# Fitting a nanobody to the helical face of a bacterial toxin

How do you grip a surface where greasy side chains sit right beside charged ones? That was the problem posed by a toxin from a Rhodospirillaceae bacterium. Its largely helical site mixes leucines and valines with arginines and aspartates, so a binder has to cover the former while accommodating the latter.

The target sequence was: MPKFSLSKQAKSDVLNIARYTLDQFGVKQARSYHNDMDECFMGLSENPKLGKCIDYIRKGYRQYNHKSHIIFYKIEEPGIFIIRVLHKSADVLLHL

The starting binder, a 119-residue nanobody, was: QVQLVESGGGLVQPGGSLRLSCAASGSTDGIVLMGWYRQAPGEQRESVASMITTGKARYADSVKGRFTISRDNAKNTVALQMNSLKPEDTAVYYCHAVRVTYTSFREYWGQGTQVTVSS

In silico complex, binder last:
């Protein structure tokens, strides 16, 4: 069964995104964004090669754009390991 | 599971004050927002005030300047100080919490406490 797990930093990223979206857009929009992100993680676990290879930054890493964020992950059978979830304006080299 | 217990409702004259309190118990790790909604008879439930764990508060326009929300994150309690009460504030007030993990987003509601503002 495909599955996903998150690094300690990625778990914090998701919680911070939830706090930000609750603050800026309210509960309904924050719930929708959080649920969409969870569905995205599951979708990537089911088809891990959807994300773009970014070996030039870190060998084995992939990135996938999801709305305002970029999901950084690597393939770990039977699914994926999510490394970070960063806002698309973030400096990737500083936070990876 | 999170359980929310409200207290502090009652009957008050226009211009008076009440303080509502709510305590969260159970699996309180991951509560990121606590706040208050209210529902008057025949109306939809509406947000009154909320506070995220960083302390930022938001208020409905109708209560700004009159109501103040506060939290004790260590005790997982939230309070609503309601000043300059008007008959229009009459409603059942519900404590509300949002608990988030990386795999779930859950809302929890208290039983509600009646606030009546009447001469």
């Amino acid at each position: 069964m495909p599955k996903f797990s998150l690094s300690k930093q990625a778990k914090s990223d998701v919680l911070n995104i939830a706090r930000y979206t609750l603050d800026q857009f309210g509960v309904k929009q924050a719930r929708s964004y959080h649920n969409d992100m969870d569905e995205c993680f599951m979708g990537l676990s089911e088809n891990p090669k959807l994300g773009k290879c970014i070996d030039y930054i870190r060998k084995g890493y992939r990135q996938y754009n999801h709305k305002s964020h970029i999901i950084f992950y690597k393939i770990e059978e039977p699914g994926i390991f999510i490394i970070r979830v960063l806002h698309k304006s973030a400096d990737v080299l500083l936070h990876l | 599971q999170v359980q929310l217990v409200e207290s502090g409702g009652g009957l008050v004259q226009p211009g008076g004050s009440l303080r509502l309190s709510c305590a969260a118990s159970g699996s309180t790790d991951g509560i990121v927002l606590m706040g208050w909604y209210r529902q008057a008879p025949g109306e939809q439930r509406e947000s009154v005030a909320s506070m995220i764990t960083t302390g930022k508060a938001r208020y409905a326009d109708s209560v700004k300047g009159r109501f103040t929300i506060s939290r004790d994150n260590a005790k997982n309690t939230v309070a609503l100080q309601m000043n300059s009460l008007k008959p229009e504030d009459t409603a059942v007030y519900y404590c509300h919490a949002v608990r988030v993990t990386y795999t779930s987003f859950r809302e929890y509601w208290g039983q509600g406490t009646q606030v009546t503002v009447s001469s």

Numbering runs sequentially along each chain, without an antibody scheme. Every structure and effect here is a model's prediction, untested by experiment. Each variant was built on, and compared with, the best design so far, which I call the baseline. All swaps were in the binder.

## The contacts around target D23 and H34

We began with K56N/R58Q/F105Q. In CDR2, K56 and R58 formed salt bridges with target D23, while F105 in CDR3 lay against target L22, V27, A30, R31 and H34. The predicted effect was strongly negative. The variant could not be placed reliably on the toxin, perhaps because it gave up both the charge pairs and a broad aromatic contact.

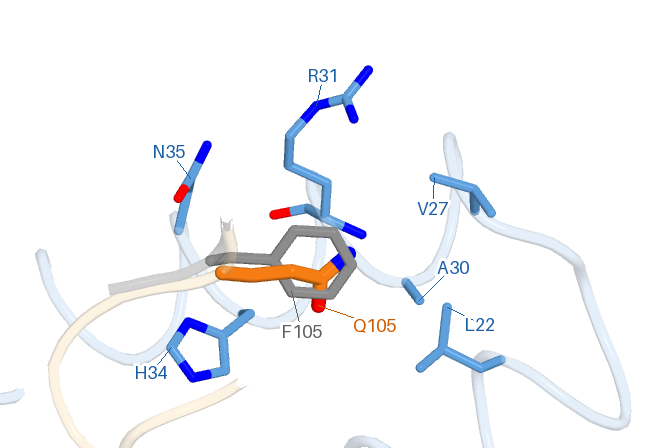
F105Q, with the old side chain in gray, the new one in orange, and target residues including L22, V27, R31 and H34 in blue. In every panel, a dashed line is a polar contact in that particular model; the text goes by what most predictions agree on, which may be fewer bonds.

Next came L33I/R58F/Y102H. L33 in CDR1 touched target L22, R58 also hydrogen-bonded to the D23 backbone, and Y102 in CDR3 rested on target L6, K11 and V14. This was predicted to be strongly deleterious, and no dependable pose emerged. Phenylalanine cannot replace arginine's hydrogen bonds, and histidine offers less nonpolar surface than tyrosine; either might have mattered.

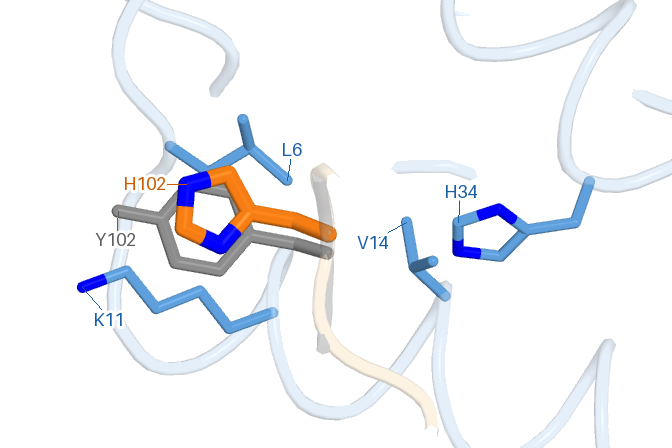
Y102H beside target L6, K11, V14 and H34.

K56S/T103N changed the lysine paired with target D23 and a CDR3 threonine that only grazed target H34 and D38. The pair was predicted to be beneficial and became the baseline. S56 hydrogen-bonded to D23, N103 stayed peripheral, and R58 lost its salt bridge while keeping its backbone bond. Apparently D23 could be served by a short, neutral partner, although the two swaps were not separated.

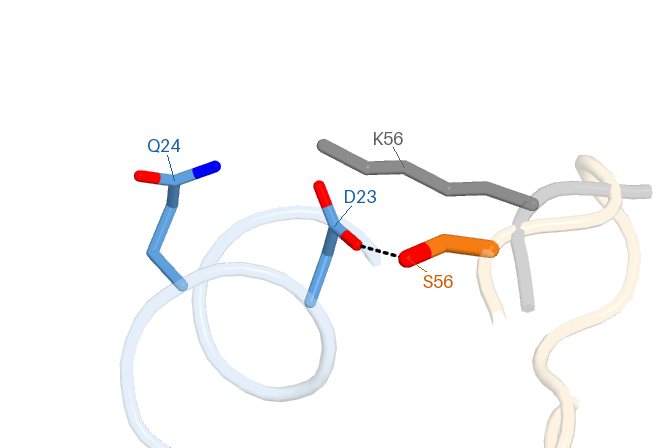
K56S near target D23 and Q24.

In T101K/Y102F, the threonine had hydrogen-bonded through its backbone to target H34, and the tyrosine had covered the L6, K11 and V14 patch. The result was predicted to be neutral, so the baseline stayed. K101 kept the bond, as one might expect of a main-chain interaction. F102 held L6 and K11 but lost V14, suggesting that the tyrosine hydroxyl was dispensable.

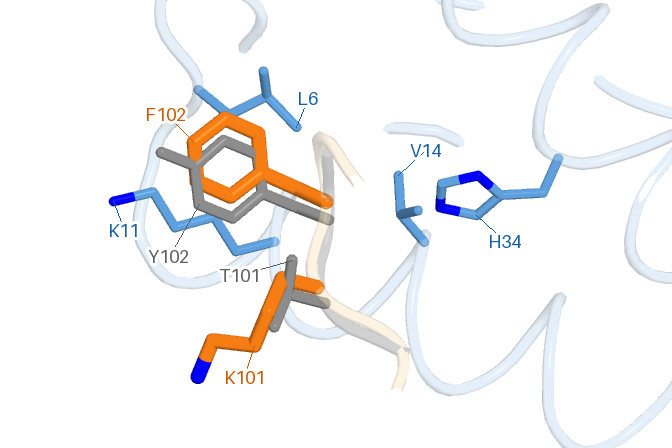
T101K/Y102F with target L6, K11, V14 and H34.

## CDR3 along the helix from V27 to H34

N103D/F105D put acids in place of the peripheral asparagine and of the ring that now covered target V27, A30, R31 and H34. The predicted effect was large and negative. The model found no convincing arrangement. A carboxylate at 105 would probably be costly to bury against valine and alanine, and one at 103 might repel target D38.

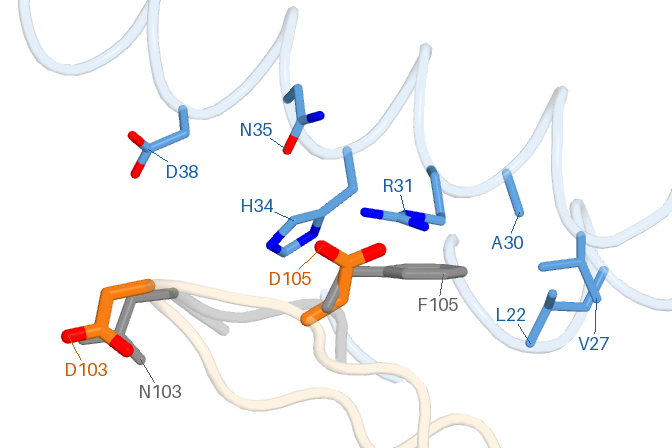
N103D/F105D with target V27, A30, R31, H34 and D38.

L33R/S56Y/F105R replaced the leucine on target L22, the serine bonded to D23, and that same phenylalanine. It was predicted to be highly deleterious, with the binding geometry left uncertain. Arginines at two nonpolar contacts, one close to target R31, were a plausible cause, though the bulky tyrosine could have contributed.

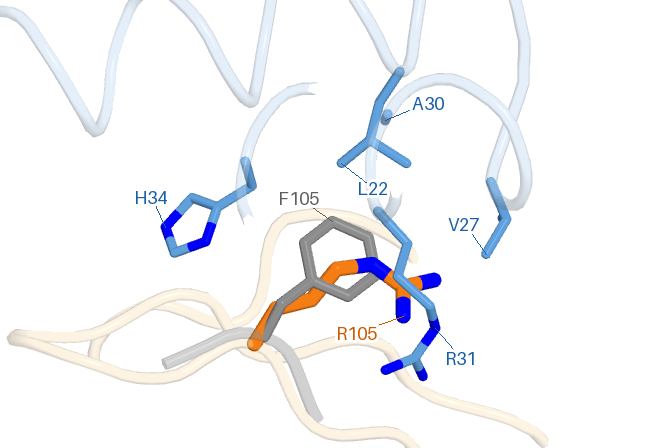
F105R, overlaid on the baseline pose, with target L22, V27, R31 and H34.

Then came T53S/N103H/E107W. T53 in CDR2, initially hydrogen-bonded to target R19, now only brushed it, and N103 was similarly marginal. E107 in CDR3 leaned on target V27 and formed a salt bridge with R31. Here the predicted effect was sharply negative, and the complex had no trustworthy pose. I suspect the glutamate's loss most, since tryptophan adds bulk and cannot balance R31's charge.

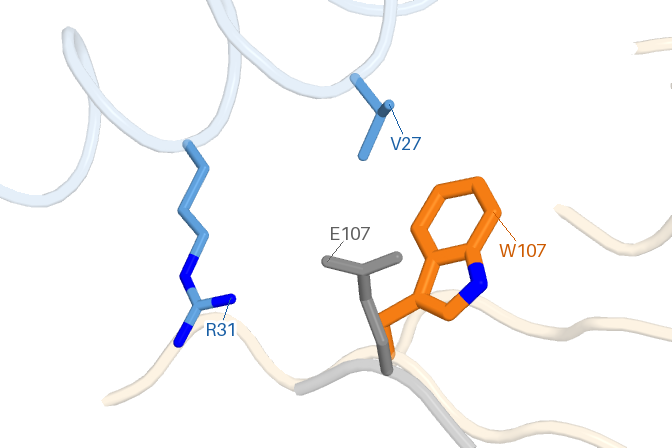
E107W next to target V27 and R31.

Y102F/S104W/F105A altered the tyrosine on the L6 patch, a serine that skimmed target H34, and the ring spanning V27 to H34. The combination was predicted to be strongly deleterious. Again the model could not settle on a placement. Y102F had been tolerated earlier, which pointed toward the surface lost with A105, crowding by W104, or both.

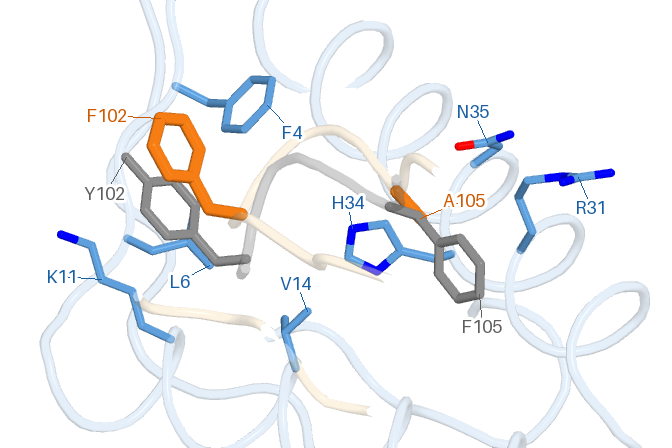
Y102F/F105A with target F4, L6, K11, V14, R31 and H34.

## The middle of the site and its flanking loops

V32T/L33M/R58Q changed two CDR1 residues, V32 on target R19 and L22 and L33 on L22, plus the arginine bonded to the D23 backbone. The predicted effect was neutral, and the swaps were not kept. T32 and M33 preserved the packing, presumably because they resemble the originals in shape or greasiness. Q58 made only glancing contact, so that backbone bond seemed expendable here.

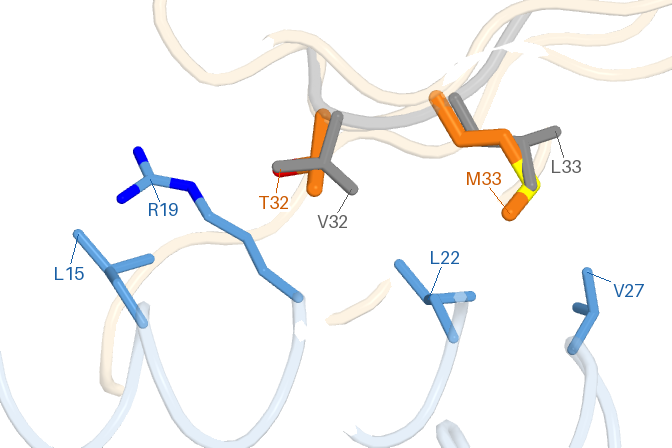
V32T/L33M with target L15, R19, L22 and V27.

R58K/Y102H/S104L revisited the arginine at the D23 backbone, the tyrosine on L6, K11 and V14, and the serine near H34. This variant was predicted to be deleterious. K58 kept the backbone bond and also lay against D23, and L104 remained marginal, but H102 retained only L6. Poorer coverage by the smaller, more polar ring was the likeliest explanation.

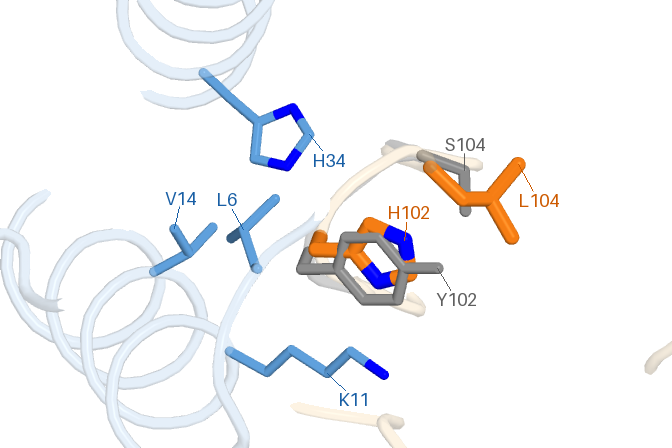
Y102H/S104L with target L6, K11, V14 and H34.

S56N/R58K/T101N exchanged the two residues hydrogen-bonded to target D23 and the threonine bonded to H34. It was predicted to be neutral, leaving the baseline in place. N56 lost its hydrogen bond, K58 reached the D23 backbone and added some packing, and N101 kept the main-chain bond. Lysine's tolerance here strengthened the case against histidine in the previous variant.

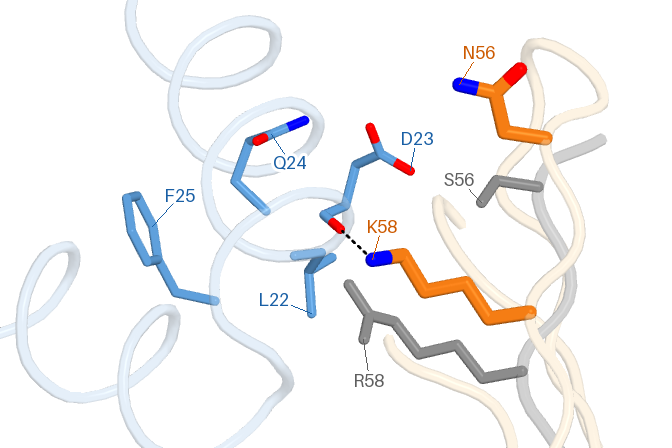
S56N/R58K with target L22, D23, Q24 and F25.

With S56H/F105V, the starting contacts were the serine's bond to target D23 and the ring's spread over V27, A30, R31 and H34. The predicted effect was negative. H56 still bonded to D23, but V105 reached only R31 and H34. CDR3 also shifted: the backbone bond to H34 passed from T101 to N103 and S104, V98 gained target L22, V100 lost A18, and Y102 lost L6. Valine was probably too small to hold the loop as phenylalanine had.

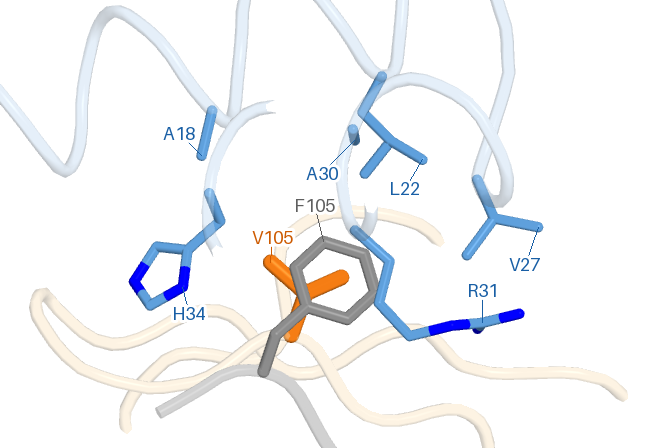
F105V with target A18, L22, V27, A30, R31 and H34.

## From the L6 patch across to R19 and R31

R58N/V98S/Y102W replaced the arginine on the D23 backbone, a CDR3 valine touching target V27, and the tyrosine on L6, K11 and V14. This set was predicted to be beneficial, and all three swaps were carried forward. N58 hydrogen-bonded to both the backbone and side chain of D23, and W102 covered the same residues as tyrosine with a larger ring. Either could have outweighed the packing lost as S98 withdrew from V27 and V100 left target A18.

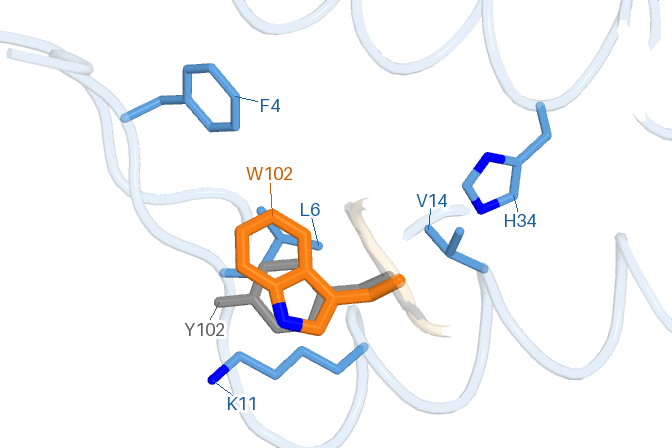
Y102W with target F4, L6, K11, V14 and H34.

S98L/V100S changed the serine that hardly met target L22 and V27, and the valine seated on L15. The predicted effect was strongly negative. L98 did pack against L22 and V27, and binder I52 gained L22, but S100 scarcely reached L15 or A18. The N58 bond to the D23 backbone, the T101 bond to H34 and the F105 contact with L22 all disappeared. Losing a nonpolar support at 100, or wedging in a leucine at 98, may have unseated the loop.

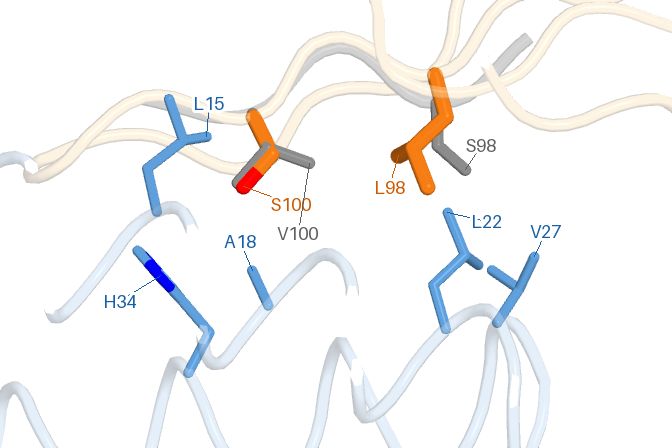
S98L/V100S with target L15, A18, L22, V27 and H34.

D29S/I52L/T53D involved a CDR1 aspartate with no persistent target contact, a CDR2 isoleucine against target D23, and the threonine brushing R19. The variant was predicted to be beneficial and became the baseline. D53 formed a salt bridge with R19, L52 spread across R19, L22 and D23, and S29 remained uninvolved. Binder H96 gained target V27 and W102 gained F4, while V32 lost R19 and L22. Charge pairing and broader CDR2 packing offered a likely joint explanation.

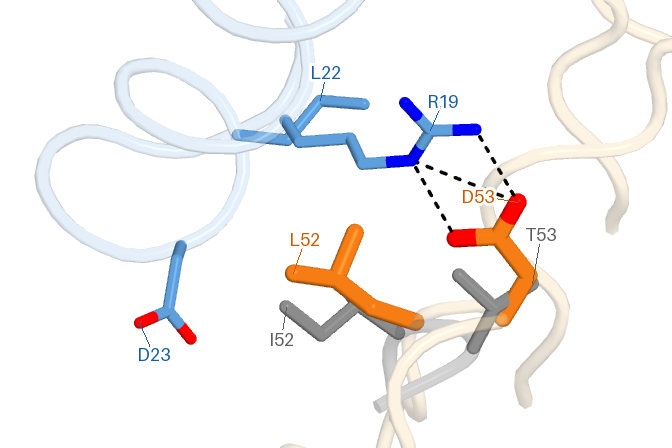
I52L/T53D with target R19, L22 and D23.

D53R/T101N/E107T replaced the acids paired with target R19 and R31, together with the threonine bonded to H34. It was predicted to be strongly deleterious. R53 found no stable partner, T107 made only a hydrogen bond to R31, and N101 kept its backbone bond. L52 also lost R19, W102 lost F4, and F105 lost V27. Since T101N had been tolerated, the probable cause was removing the salt bridges and setting a positive charge near R19.

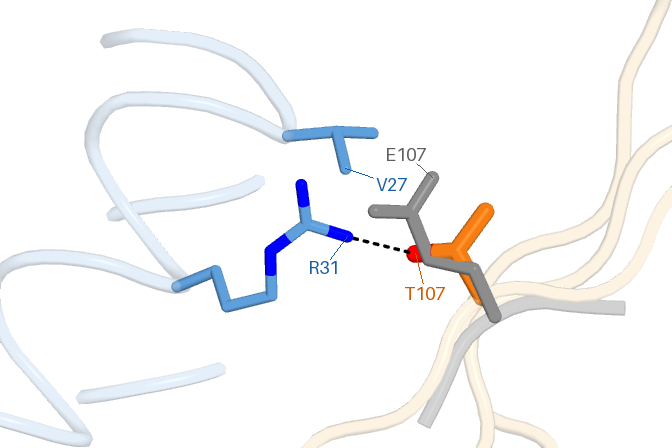
E107T beside target V27 and R31.

## The interface as a whole

The best design carried D29S/I52L/T53D/K56S/R58N/V98S/Y102W/T103N. It was predicted to be far better than the start, with a confidently modelled interface.

Its sequence was: QVQLVESGGGLVQPGGSLRLSCAASGSTSGIVLMGWYRQAPGEQRESVASMLDTGSANYADSVKGRFTISRDNAKNTVALQMNSLKPEDTAVYYCHASRVTWNSFREYWGQGTQVTVSS

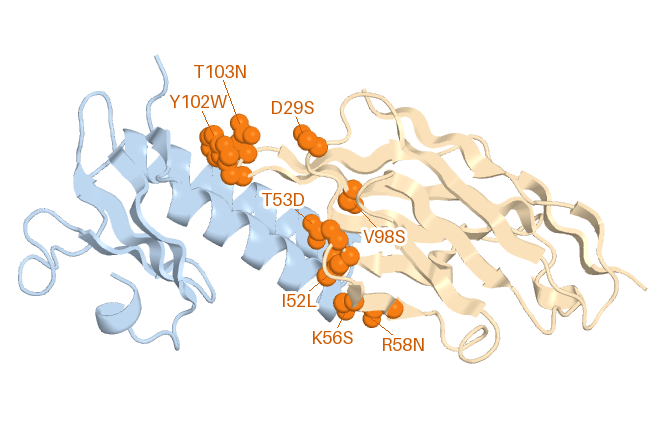
The whole final complex, with the target in pale blue, the binder in pale orange, and side chains that differ from the start as orange spheres.

So what did this target want? The predictions favored large aromatics in CDR3: tryptophan at 102 over target F4, L6, K11 and V14, and phenylalanine at 105 across L22, V27, A30, R31 and H34. Nonpolar support came from V100 on L15 and from L33 and L52 around L22. They also favored acids at 53 and 107, facing R19 and R31, and short, neutral hydrogen-bonding residues at 56 and 58 for D23. Position 101 worked through its backbone and accepted different side chains.

The predictions argued against small, polar or charged replacements for F105, histidine at 102, serine at 100 paired with leucine at 98, and giving up the acids opposite the target's arginines. Because the swaps always came in groups, these preferences remained inferences from combinations.